# Tuning a minibinder against a putative response regulator

The target is a putative response regulator from Desulfuromonadia, or possibly one domain of it.

Target sequence: MAGTEEITMLLVEDNPDEEFLTRRVLKKFPALSRIDVVKDGVEALRYLTVAENRVPPRFVLLDLKLPRVDGVDVLREMRKREETRDIPVVVLTSSDHERDMEACGKLGAAHFLQKPLDAGRMSEVLNRLGIPARSA

Starting minibinder: MSRRNRRSGARLTPQERRVFLLYLKMQVRRKGPENIDEREEFDKMFDILEVEGPEALAAAKRLLRQAKEEVRRE

Backbone model:
């Protein structure tokens, strides 16, 4: 099963410095051959629903701290739509606040990662998603 | 050739400094200023930014002091 399968993921992140940091960690995983980035919830939903000829991302890494749209609301909208409800969502949060985690859990978030993104934790999540993770 | 992109003796760029500071503030908030393992945190960022050497270390130490001060003021 070893292959050079190309996997696209979507990162939802408004802050360019956090995007830079996150992209650098994600670059440690060659299986993630394409990392698309959108900067708010409207862009995320458009990316996920408008591209009829585009293969859906294998998963979404979702920052809950977005300036205009709550990341929880992005997840909620994804779960309402047939074309997006089954896409795995990994939540990236600066909060271990129980309420946010409970809300995302009820909405079917696949995994939670605390900021700053850690390569070891990301490797574990990728393995759980069935994505080849380069050993750290 | 890709193994040679670690910059030794190079100054951090303005973006790299902002990102390093951002990372350290996140760790200070999460762990508390007295619980930061400098070697662990600096090694992670040196790996991510692909930098090394005594100049990078000196910058990292200054950024950690700044991170602790900024988090304290929050």
């Amino acid at each position: 099963m070893a292959g050079t399968e190309e996997i696209t993921m979507l990162l939802v992140e408004d802050n360019p410095d956090e995007e830079f940091l996150t992209r650098r960690v994600l670059k440690k995983f060659p299986a993630l051959s394409r990392i698309d980035v959108v900067k708010d919830g409207v862009e995320a939903l458009r990316y996920l629903t408008v591209a009829e000829n585009r293969v859906p991302p294998r998963f979404v890494l979702l920052d809950l701290k977005l300036p205009r749209v709550d990341g929880v609301d992005v997840l909620r909208e994804m779960r309402k739509r047939e074309e997006t409800r089954d896409i795995p969502v990994v939540v990236l949060t600066s909060s271990d606040h129980e309420r946010d985690m409970e809300a995302c859990g009820k909405l079917g978030a696949a995994h939670f990662l605390q900021k700053p993104l850690d390569a070891g934790r990301m490797s574990e999540v990728l393995n759980r998603l069935g994505i080849p993770a380069r050993s750290a | 050739m890709s193994r040679r992109n670690r910059r030794s003796g190079a100054r951090l760029t303005p973006q790299e400094r902002r990102v390093f500071l951002l990372y350290l503030k996140m760790q200070v908030r999460r762990k508390g200023p007295e619980n930061i393992d400098e070697r662990e945190e600096f090694d992670k960022m040196f790996d991510i930014l692909e930098v090394e050497g005594p100049e990078a270390l000196a910058a990292a130490k200054r950024l950690l002091r700044q991170a602790k001060e900024e988090v304290r003021r929050e």

All structures and binding outcomes here are computed predictions, not laboratory measurements.

## Round 1

Does mutating binder Arg18 to Glu and Arg30 to Phe do anything to predicted binding?

Prediction: Yes, it weakens it greatly, so the starting sequence remains the working design. In the binder's first helix, Arg18 forms a salt bridge with target Asp17, while Arg30 only grazes target Gln114 and Lys115. The variant has no reliable placement on the target. Glu18 may be repelled by that aspartate, but the two mutations cannot be judged separately.

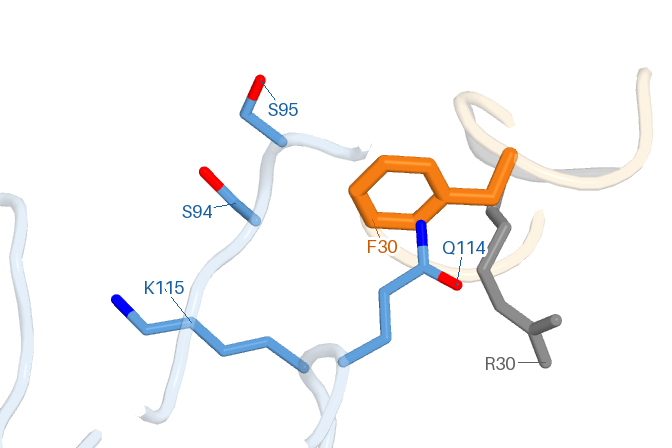
Arg30 to Phe, overlaid on the earlier pose near target Ser94, Ser95, Gln114 and Lys115, with the old side chain gray, the new one orange and target residues blue. Here and below, any dashes link polar atoms that lie close in one sampled model; the text goes by what most predictions agree on, which may be fewer bonds.

## Round 2

Claim: mutating binder Ile48 to Lys gives a better predicted binder than the working design. Agree or disagree?

Prediction: Disagree; it is expected to bind far worse. Ile48, in the second helix, rests against target Leu21, Arg24 and Val25 and shares a backbone hydrogen bond with that arginine. With lysine, no convincing complex emerges, probably because burying a charge against this largely nonpolar patch is costly.

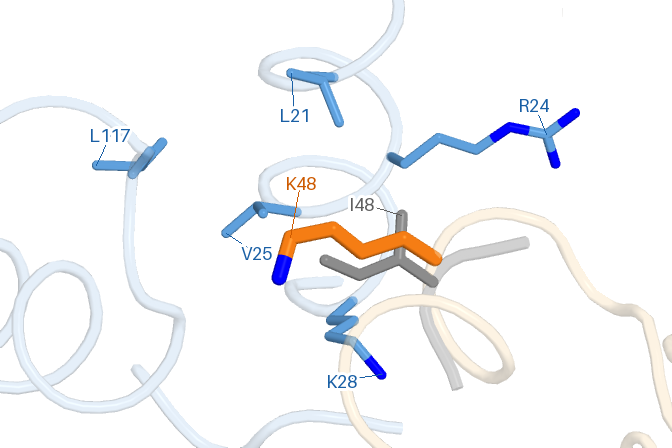
Ile48 to Lys beside target Leu21, Arg24, Val25, Lys28 and Leu117.

## Round 3

Is predicted binding better after mutating binder Leu22 to Lys, or not?

Prediction: No, it is worse. Leu22, in the first helix, lies against target Asp17 and Glu18. Lysine forms a salt bridge with that glutamate, and binder Gln15 gains a hydrogen bond to the aspartate. However, binder Tyr23 loses target Leu21, and binder Met26 loses target Glu18 and Lys115. The new polar bonds apparently do not repay the lost packing.

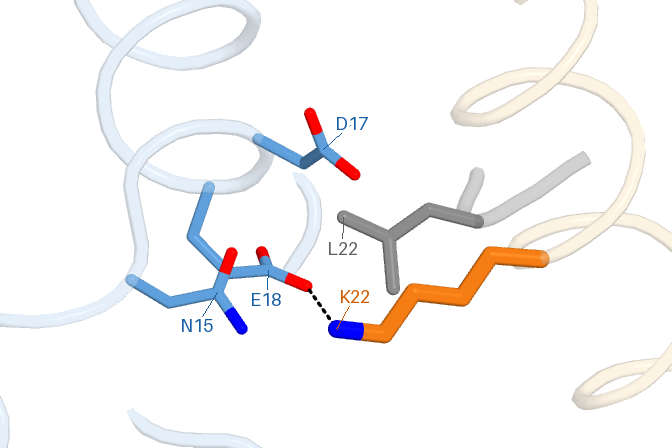
Leu22 to Lys beside target Asn15, Asp17 and Glu18.

## Round 4

Is the variant with binder Val19 to Glu and Ile48 to Tyr expected to bind less well than the working design?

Prediction: Yes, far less well. Val19, in the first helix, nestles against target Asp17, Phe20 and Leu21, and binder Ile48 reaches the same leucine. The variant's position is uncertain. An acid beside target Asp17, an oversized ring at binder position 48, or both could be responsible.

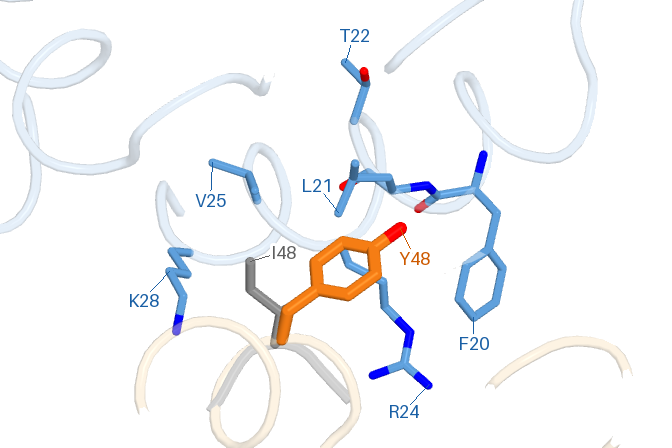
Ile48 to Tyr, overlaid on the earlier pose near target Phe20, Leu21, Arg24 and Val25.

## Round 5

Can you tell whether mutating binder Met26 to Ile and Ile48 to Glu compromises modelled binding?

Prediction: Yes, it is severely compromised. Met26 reaches from the first helix to target Glu18, Lys115 and Pro116, while binder Ile48 covers target Leu21 and Val25. No dependable binding arrangement remains. As in round 2, a charge at position 48 is a plausible culprit, though the branched Ile26 may contribute.

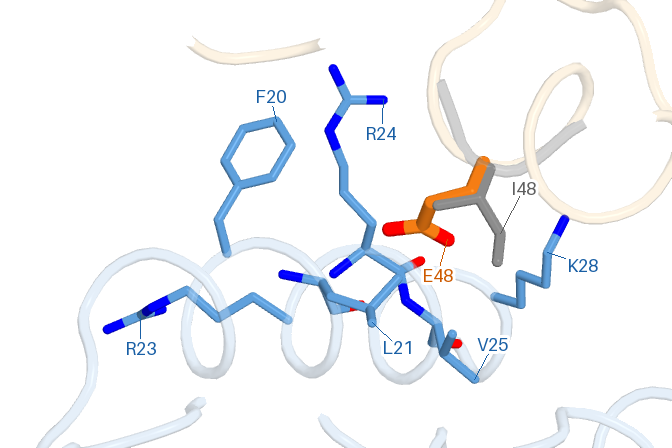
Ile48 to Glu, overlaid on the earlier pose near target Leu21, Arg24, Val25 and Lys28.

## Round 6

How would you characterise the impact of binder Gln27 to Thr on the bound state?

Prediction: The modelled bound state is stabilised, and this variant becomes the working design. Gln27, in the first helix, leans on target Pro116, whereas the shorter threonine only brushes it. The contacts do not explain the gain.

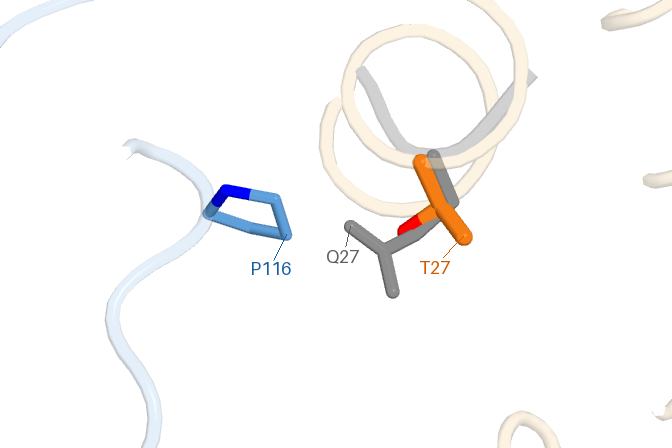
Gln27 to Thr beside target Pro116.

## Round 7

Does mutating binder Arg18 to Lys and Leu49 to Phe affect predicted binding at all?

Prediction: Yes, it weakens it, and neither mutation is kept. Lys18 preserves the salt bridge to target Asp17. In the second helix, Phe49 retains leucine's backbone hydrogen bond with target Arg24 and adds packing against target Phe20. Binder Glu16 gains a salt bridge to target Arg24, but binder Met45 loses target Leu21. That loss may outweigh the gains, though the contacts give no clear answer.

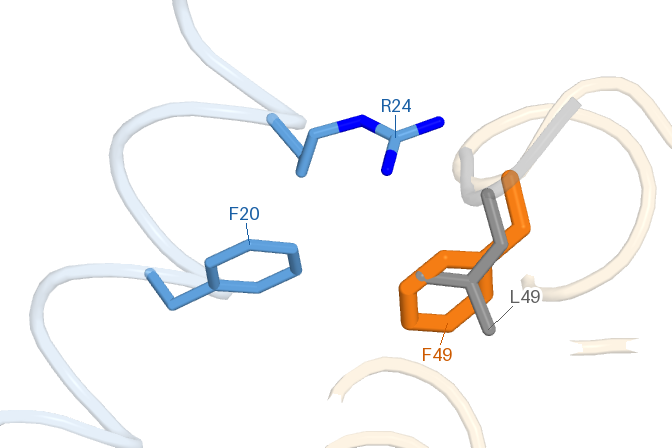
Leu49 to Phe beside target Phe20 and Arg24.

## Round 8

Claim: mutating binder Leu49 to Lys improves on the working design's predicted binding. Agree or disagree?

Prediction: Disagree; binding is computed to be much worse. Leu49 shares a backbone hydrogen bond with target Arg24, and the lysine variant cannot be placed with confidence. A positive charge near that arginine may be unfavourable, as may the loss of leucine's nonpolar surface.

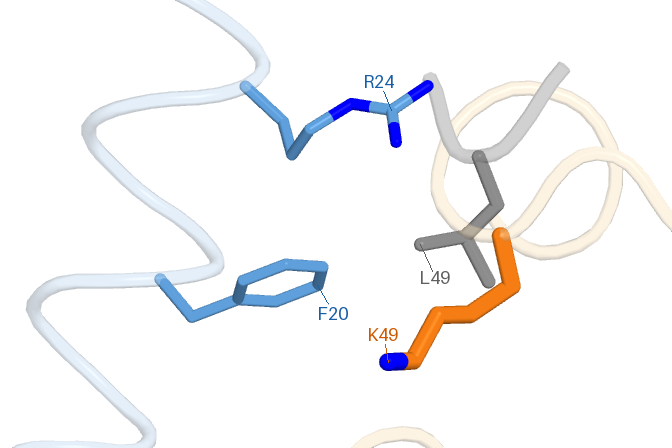
Leu49 to Lys beside target Phe20 and Arg24.

## Round 9

Is modelled binding better after mutating binder Lys44 to Leu and Asp47 to Glu, or not?

Prediction: No, it is far worse. Both second-helix residues form salt bridges, Lys44 with target Asp118 and Asp47 with target Lys28. The variant has no well-defined pose. Leucine cannot make the first bridge, and the longer glutamate may misalign the second, so either could matter.

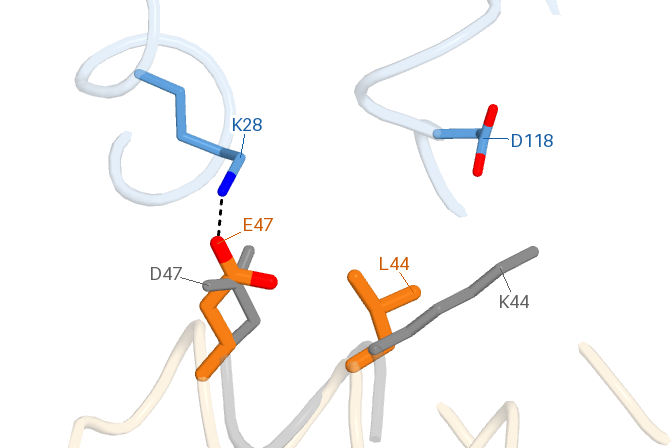
Lys44 to Leu and Asp47 to Glu beside target Lys28 and Asp118.

## Round 10

Is the variant with binder Val19 to Ile expected to bind less well than the working design?

Prediction: No, about as well, and the working design keeps valine. Both side chains touch target Asp17, Phe20 and Leu21, so there seems to be room for one more carbon. Among the changes elsewhere, binder Leu22 gains target Leu21, while binder Gln15 and Ile48 lose target Phe20 and Val25 respectively.

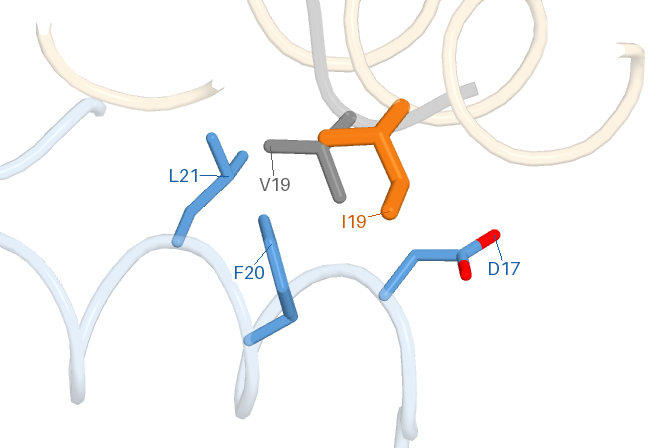
Val19 to Ile beside target Asp17, Phe20 and Leu21.

## Round 11

Would you say that mutating binder Val19 to Tyr and Lys44 to Glu compromises predicted binding?

Prediction: Yes, badly. Val19 fits against target Asp17, Phe20 and Leu21, and binder Lys44 pairs with target Asp118. The variant yields no trustworthy complex. Tyrosine may crowd the first site, and glutamate may turn attraction into repulsion at the second, but neither effect is isolated.

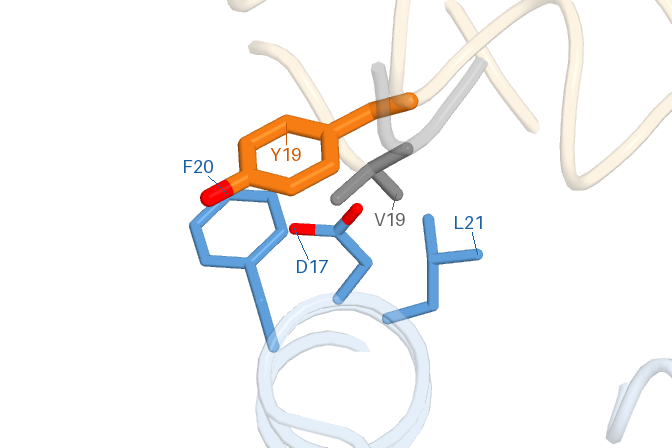
Val19 to Tyr beside target Asp17, Phe20 and Leu21.

## Round 12

What impact do binder Leu22 to Phe and Arg30 to Glu have on the bound state?

Prediction: The computed bound state is stabilised, and both mutations join the working design. Phe22 keeps leucine's contacts with target Asp17 and Glu18 and also reaches target Asn15. Arg30 lies against target Gln114 beforehand, whereas Glu30 only skims target Ser94 and Ser95.

The binder also shifts: its Glu16 forms a salt bridge with target Arg24, its Met45 meets target Pro116, and its Met26 loses target Glu18, Lys115 and Pro116. The broad ring may cover its site better, although either mutation could drive the gain.

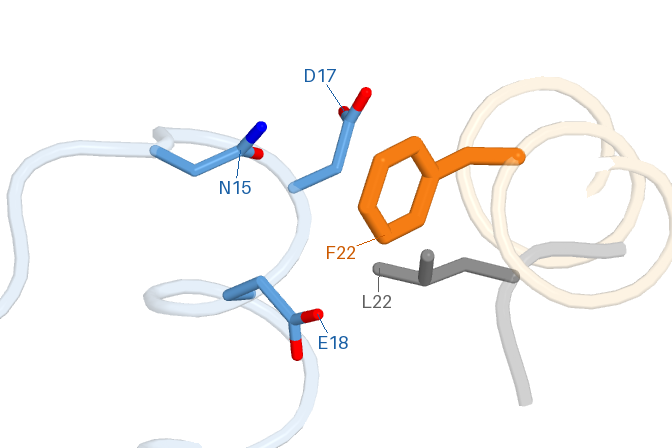
Leu22 to Phe beside target Asn15, Asp17 and Glu18.

## Round 13

Does mutating binder Arg18 to Gly and Phe22 to Tyr do anything to modelled binding?

Prediction: Yes, it strengthens it, and both mutations are carried forward. Arg18 by now hardly reaches target Asp17, so glycine, which makes no lasting contact, probably gives up little. Tyr22 keeps the ring against target Asn15, Asp17 and Glu18 and adds a hydrogen bond to that glutamate. A hydroxyl is a good partner for a carboxylate, but the glycine may share the credit.

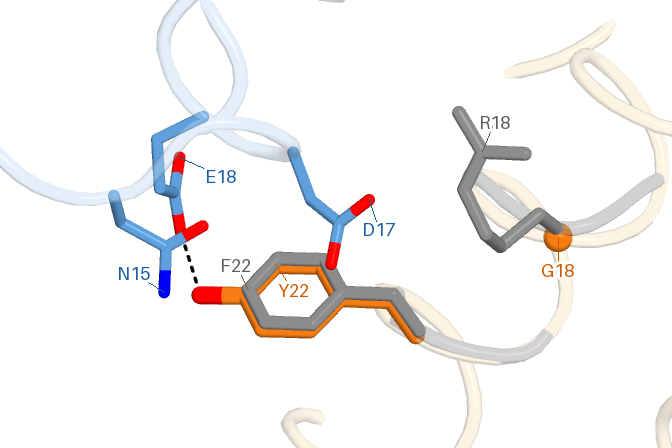
Phe22 to Tyr and Arg18 to Gly beside target Asn15, Asp17 and Glu18.

## Round 14

Claim: mutating binder Tyr23 to Lys and Met45 to His gives a better predicted binder than the working design. Agree or disagree?

Prediction: Disagree; it is expected to bind far worse. Tyr23 from the first helix and Met45 from the second converge on target Pro116, and the methionine also covers target Leu21. The variant finds no clear place on the target. More polar side chains probably suit this nonpolar surface poorly.

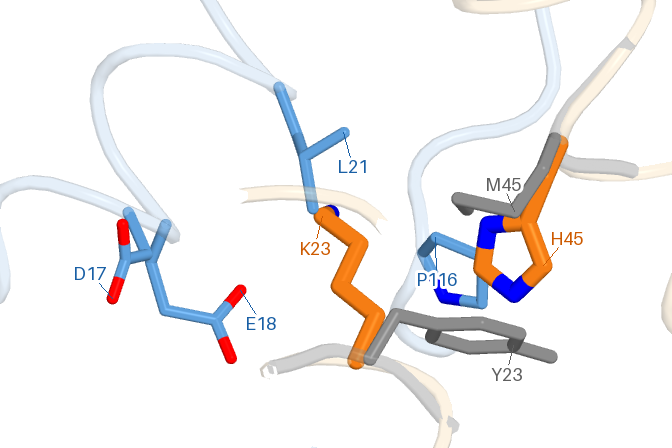
Tyr23 to Lys and Met45 to His, overlaid on the earlier pose near target Asp17, Glu18, Leu21 and Pro116.

## Round 15

Is predicted binding better after mutating binder Tyr23 to Leu and Met26 to Ile, or not?

Prediction: No, it is much worse. Tyr23 rests on target Pro116, while binder Met26 no longer makes a consistent contact. The variant's pose is unreliable. Aromatic rings pack well against proline, and leucine may be a poor substitute. Ile26 also appears in round 5, however, and cannot be ruled out.

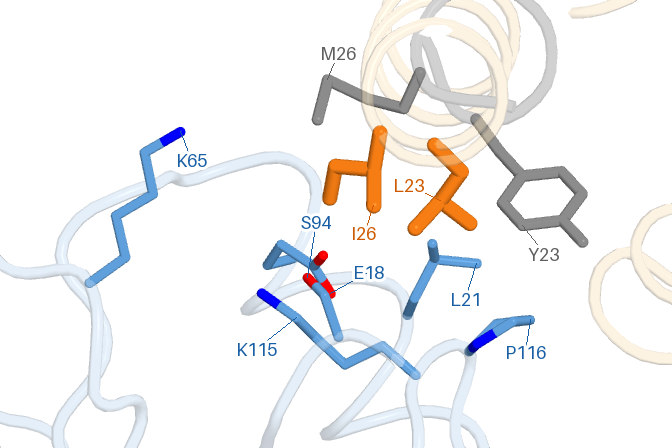
Tyr23 to Leu and Met26 to Ile near target Glu18, Leu21, Lys115 and Pro116.

## Round 16

Is the variant with binder Tyr22 to Ser and Glu30 to Gln expected to bind less well than the working design?

Prediction: Yes, far less well. Ser22 touches and hydrogen-bonds to target Asp17, but loses tyrosine's packing against target Asn15 and Glu18 and its hydrogen bond to that glutamate. Binder residue 30 only grazes target Ser94 either way. The missing ring is the likelier cause, though the lost charge could also count.

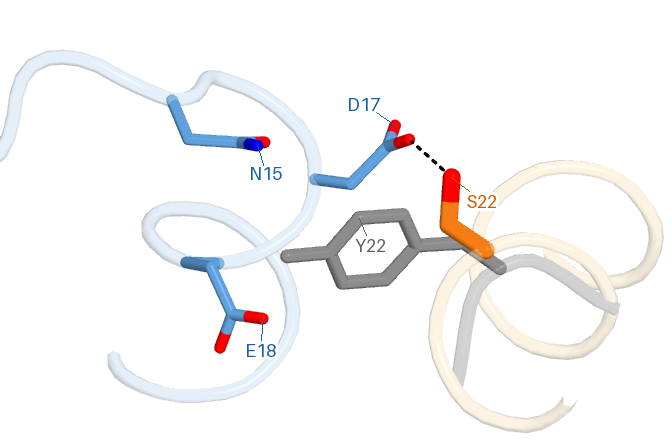
Tyr22 to Ser beside target Asn15, Asp17 and Glu18.

## Round 17

Can you tell whether mutating binder Ile48 to Thr and Glu50 to Tyr compromises computed binding?

Prediction: Yes, it is heavily compromised. Ile48 now spans target Leu21, Val25 and Pro116, and Glu50, in the following binder loop, lies against target Lys28. No credible complex results. The smaller, polar threonine probably covers the patch poorly, while tyrosine removes a negative charge beside the lysine; their shares are unknown.

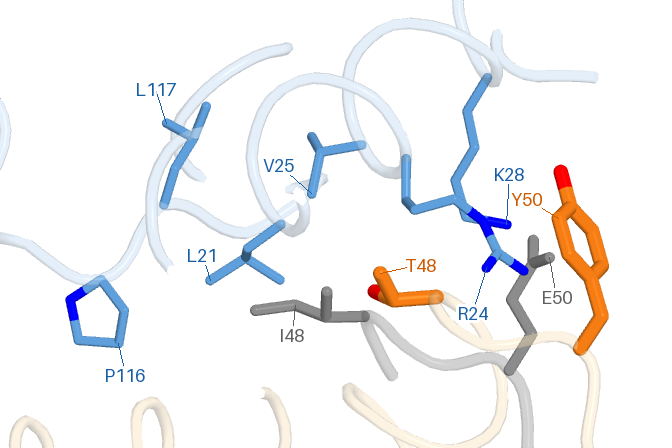
Ile48 to Thr and Glu50 to Tyr near target Leu21, Val25, Lys28 and Pro116.

## Round 18

How would you characterise the impact of binder Gln15 to Arg and Glu16 to Asn on the bound state?

Prediction: The modelled bound state is destabilised. Early in the first helix, Gln15 touches target Phe20 and Glu16 forms a salt bridge with target Arg24. Neither replacement holds a steady contact, and the binder adopts a different pose. The original pair may help to orient this helix.

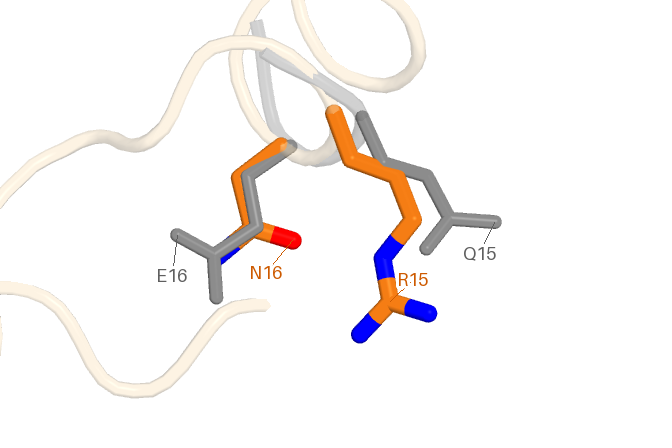
Gln15 to Arg and Glu16 to Asn, with the old binder overlaid on the new pose and no target residue close enough to draw.

## Round 19

Does mutating binder Met1 to Arg and Tyr23 to Leu change predicted binding at all?

Prediction: Yes, it weakens it sharply. Met1, in the binder's opening loop, touches target Ser135, and binder Tyr23 sits on target Pro116. Where the variant would sit is unclear. Leu23 recurs from round 15 with a different partner, which points to the lost ring without proving it responsible.

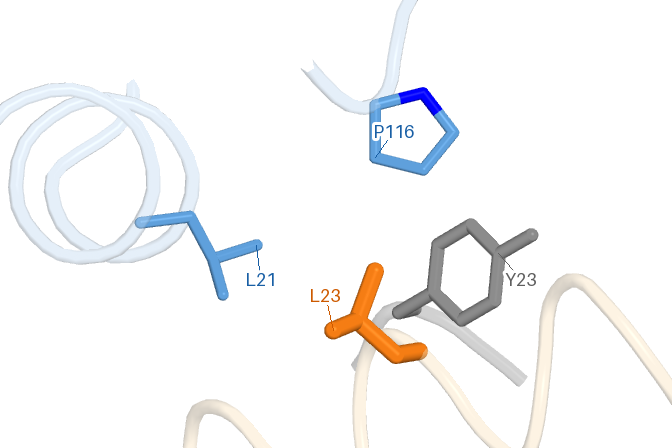
Tyr23 to Leu beside target Leu21 and Pro116.

## The final design

The best design overall comes from round 13 and is predicted to bind far better than the start. It carries Arg18 to Gly, Leu22 to Tyr (by way of Phe), Gln27 to Thr and Arg30 to Glu.

Final sequence: MSRRNRRSGARLTPQERGVFLYYLKMTVREKGPENIDEREEFDKMFDILEVEGPEALAAAKRLLRQAKEEVRRE

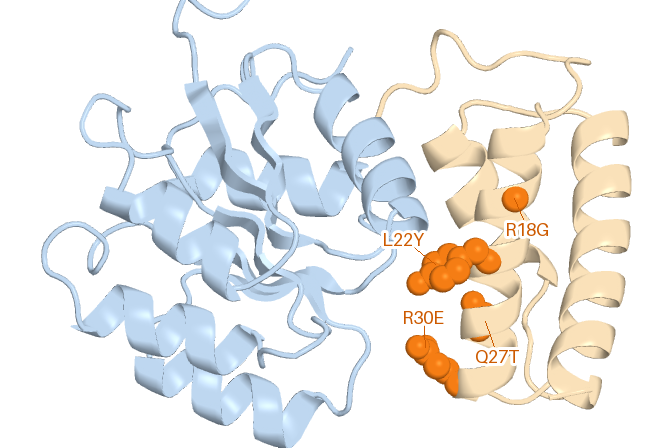
The whole final complex, with the target pale blue, the binder pale orange and side chains that differ from the start as orange spheres.

## What this target wants from a binder

The predictions favour nonpolar cover for target Phe20, Leu21, Val25 and Pro116. On the binder, that means Val or Ile at position 19, Tyr at 23, Met at 45 and Ile at 48, with Leu beside it at 49. At binder position 22 they favour an aromatic ring across target Asn15, Asp17 and Glu18, with tyrosine adding a hydrogen bond. Around this core, they favour binder acids facing target bases: Glu16 opposite target Arg24, and Asp47 and Glu50 by target Lys28. Threonine is preferred to glutamine at binder position 27, for no evident reason.

The clearest thing to avoid is lysine at binder position 22, 48 or 49, since each alone lowers predicted binding, even where it makes a salt bridge. Paired mutations argue, less certainly, against Glu or Tyr at 19, Ser at 22, Glu, Thr or Tyr at 48, and replacing binder Tyr23, Lys44, Met45 or the Gln15 and Glu16 pair.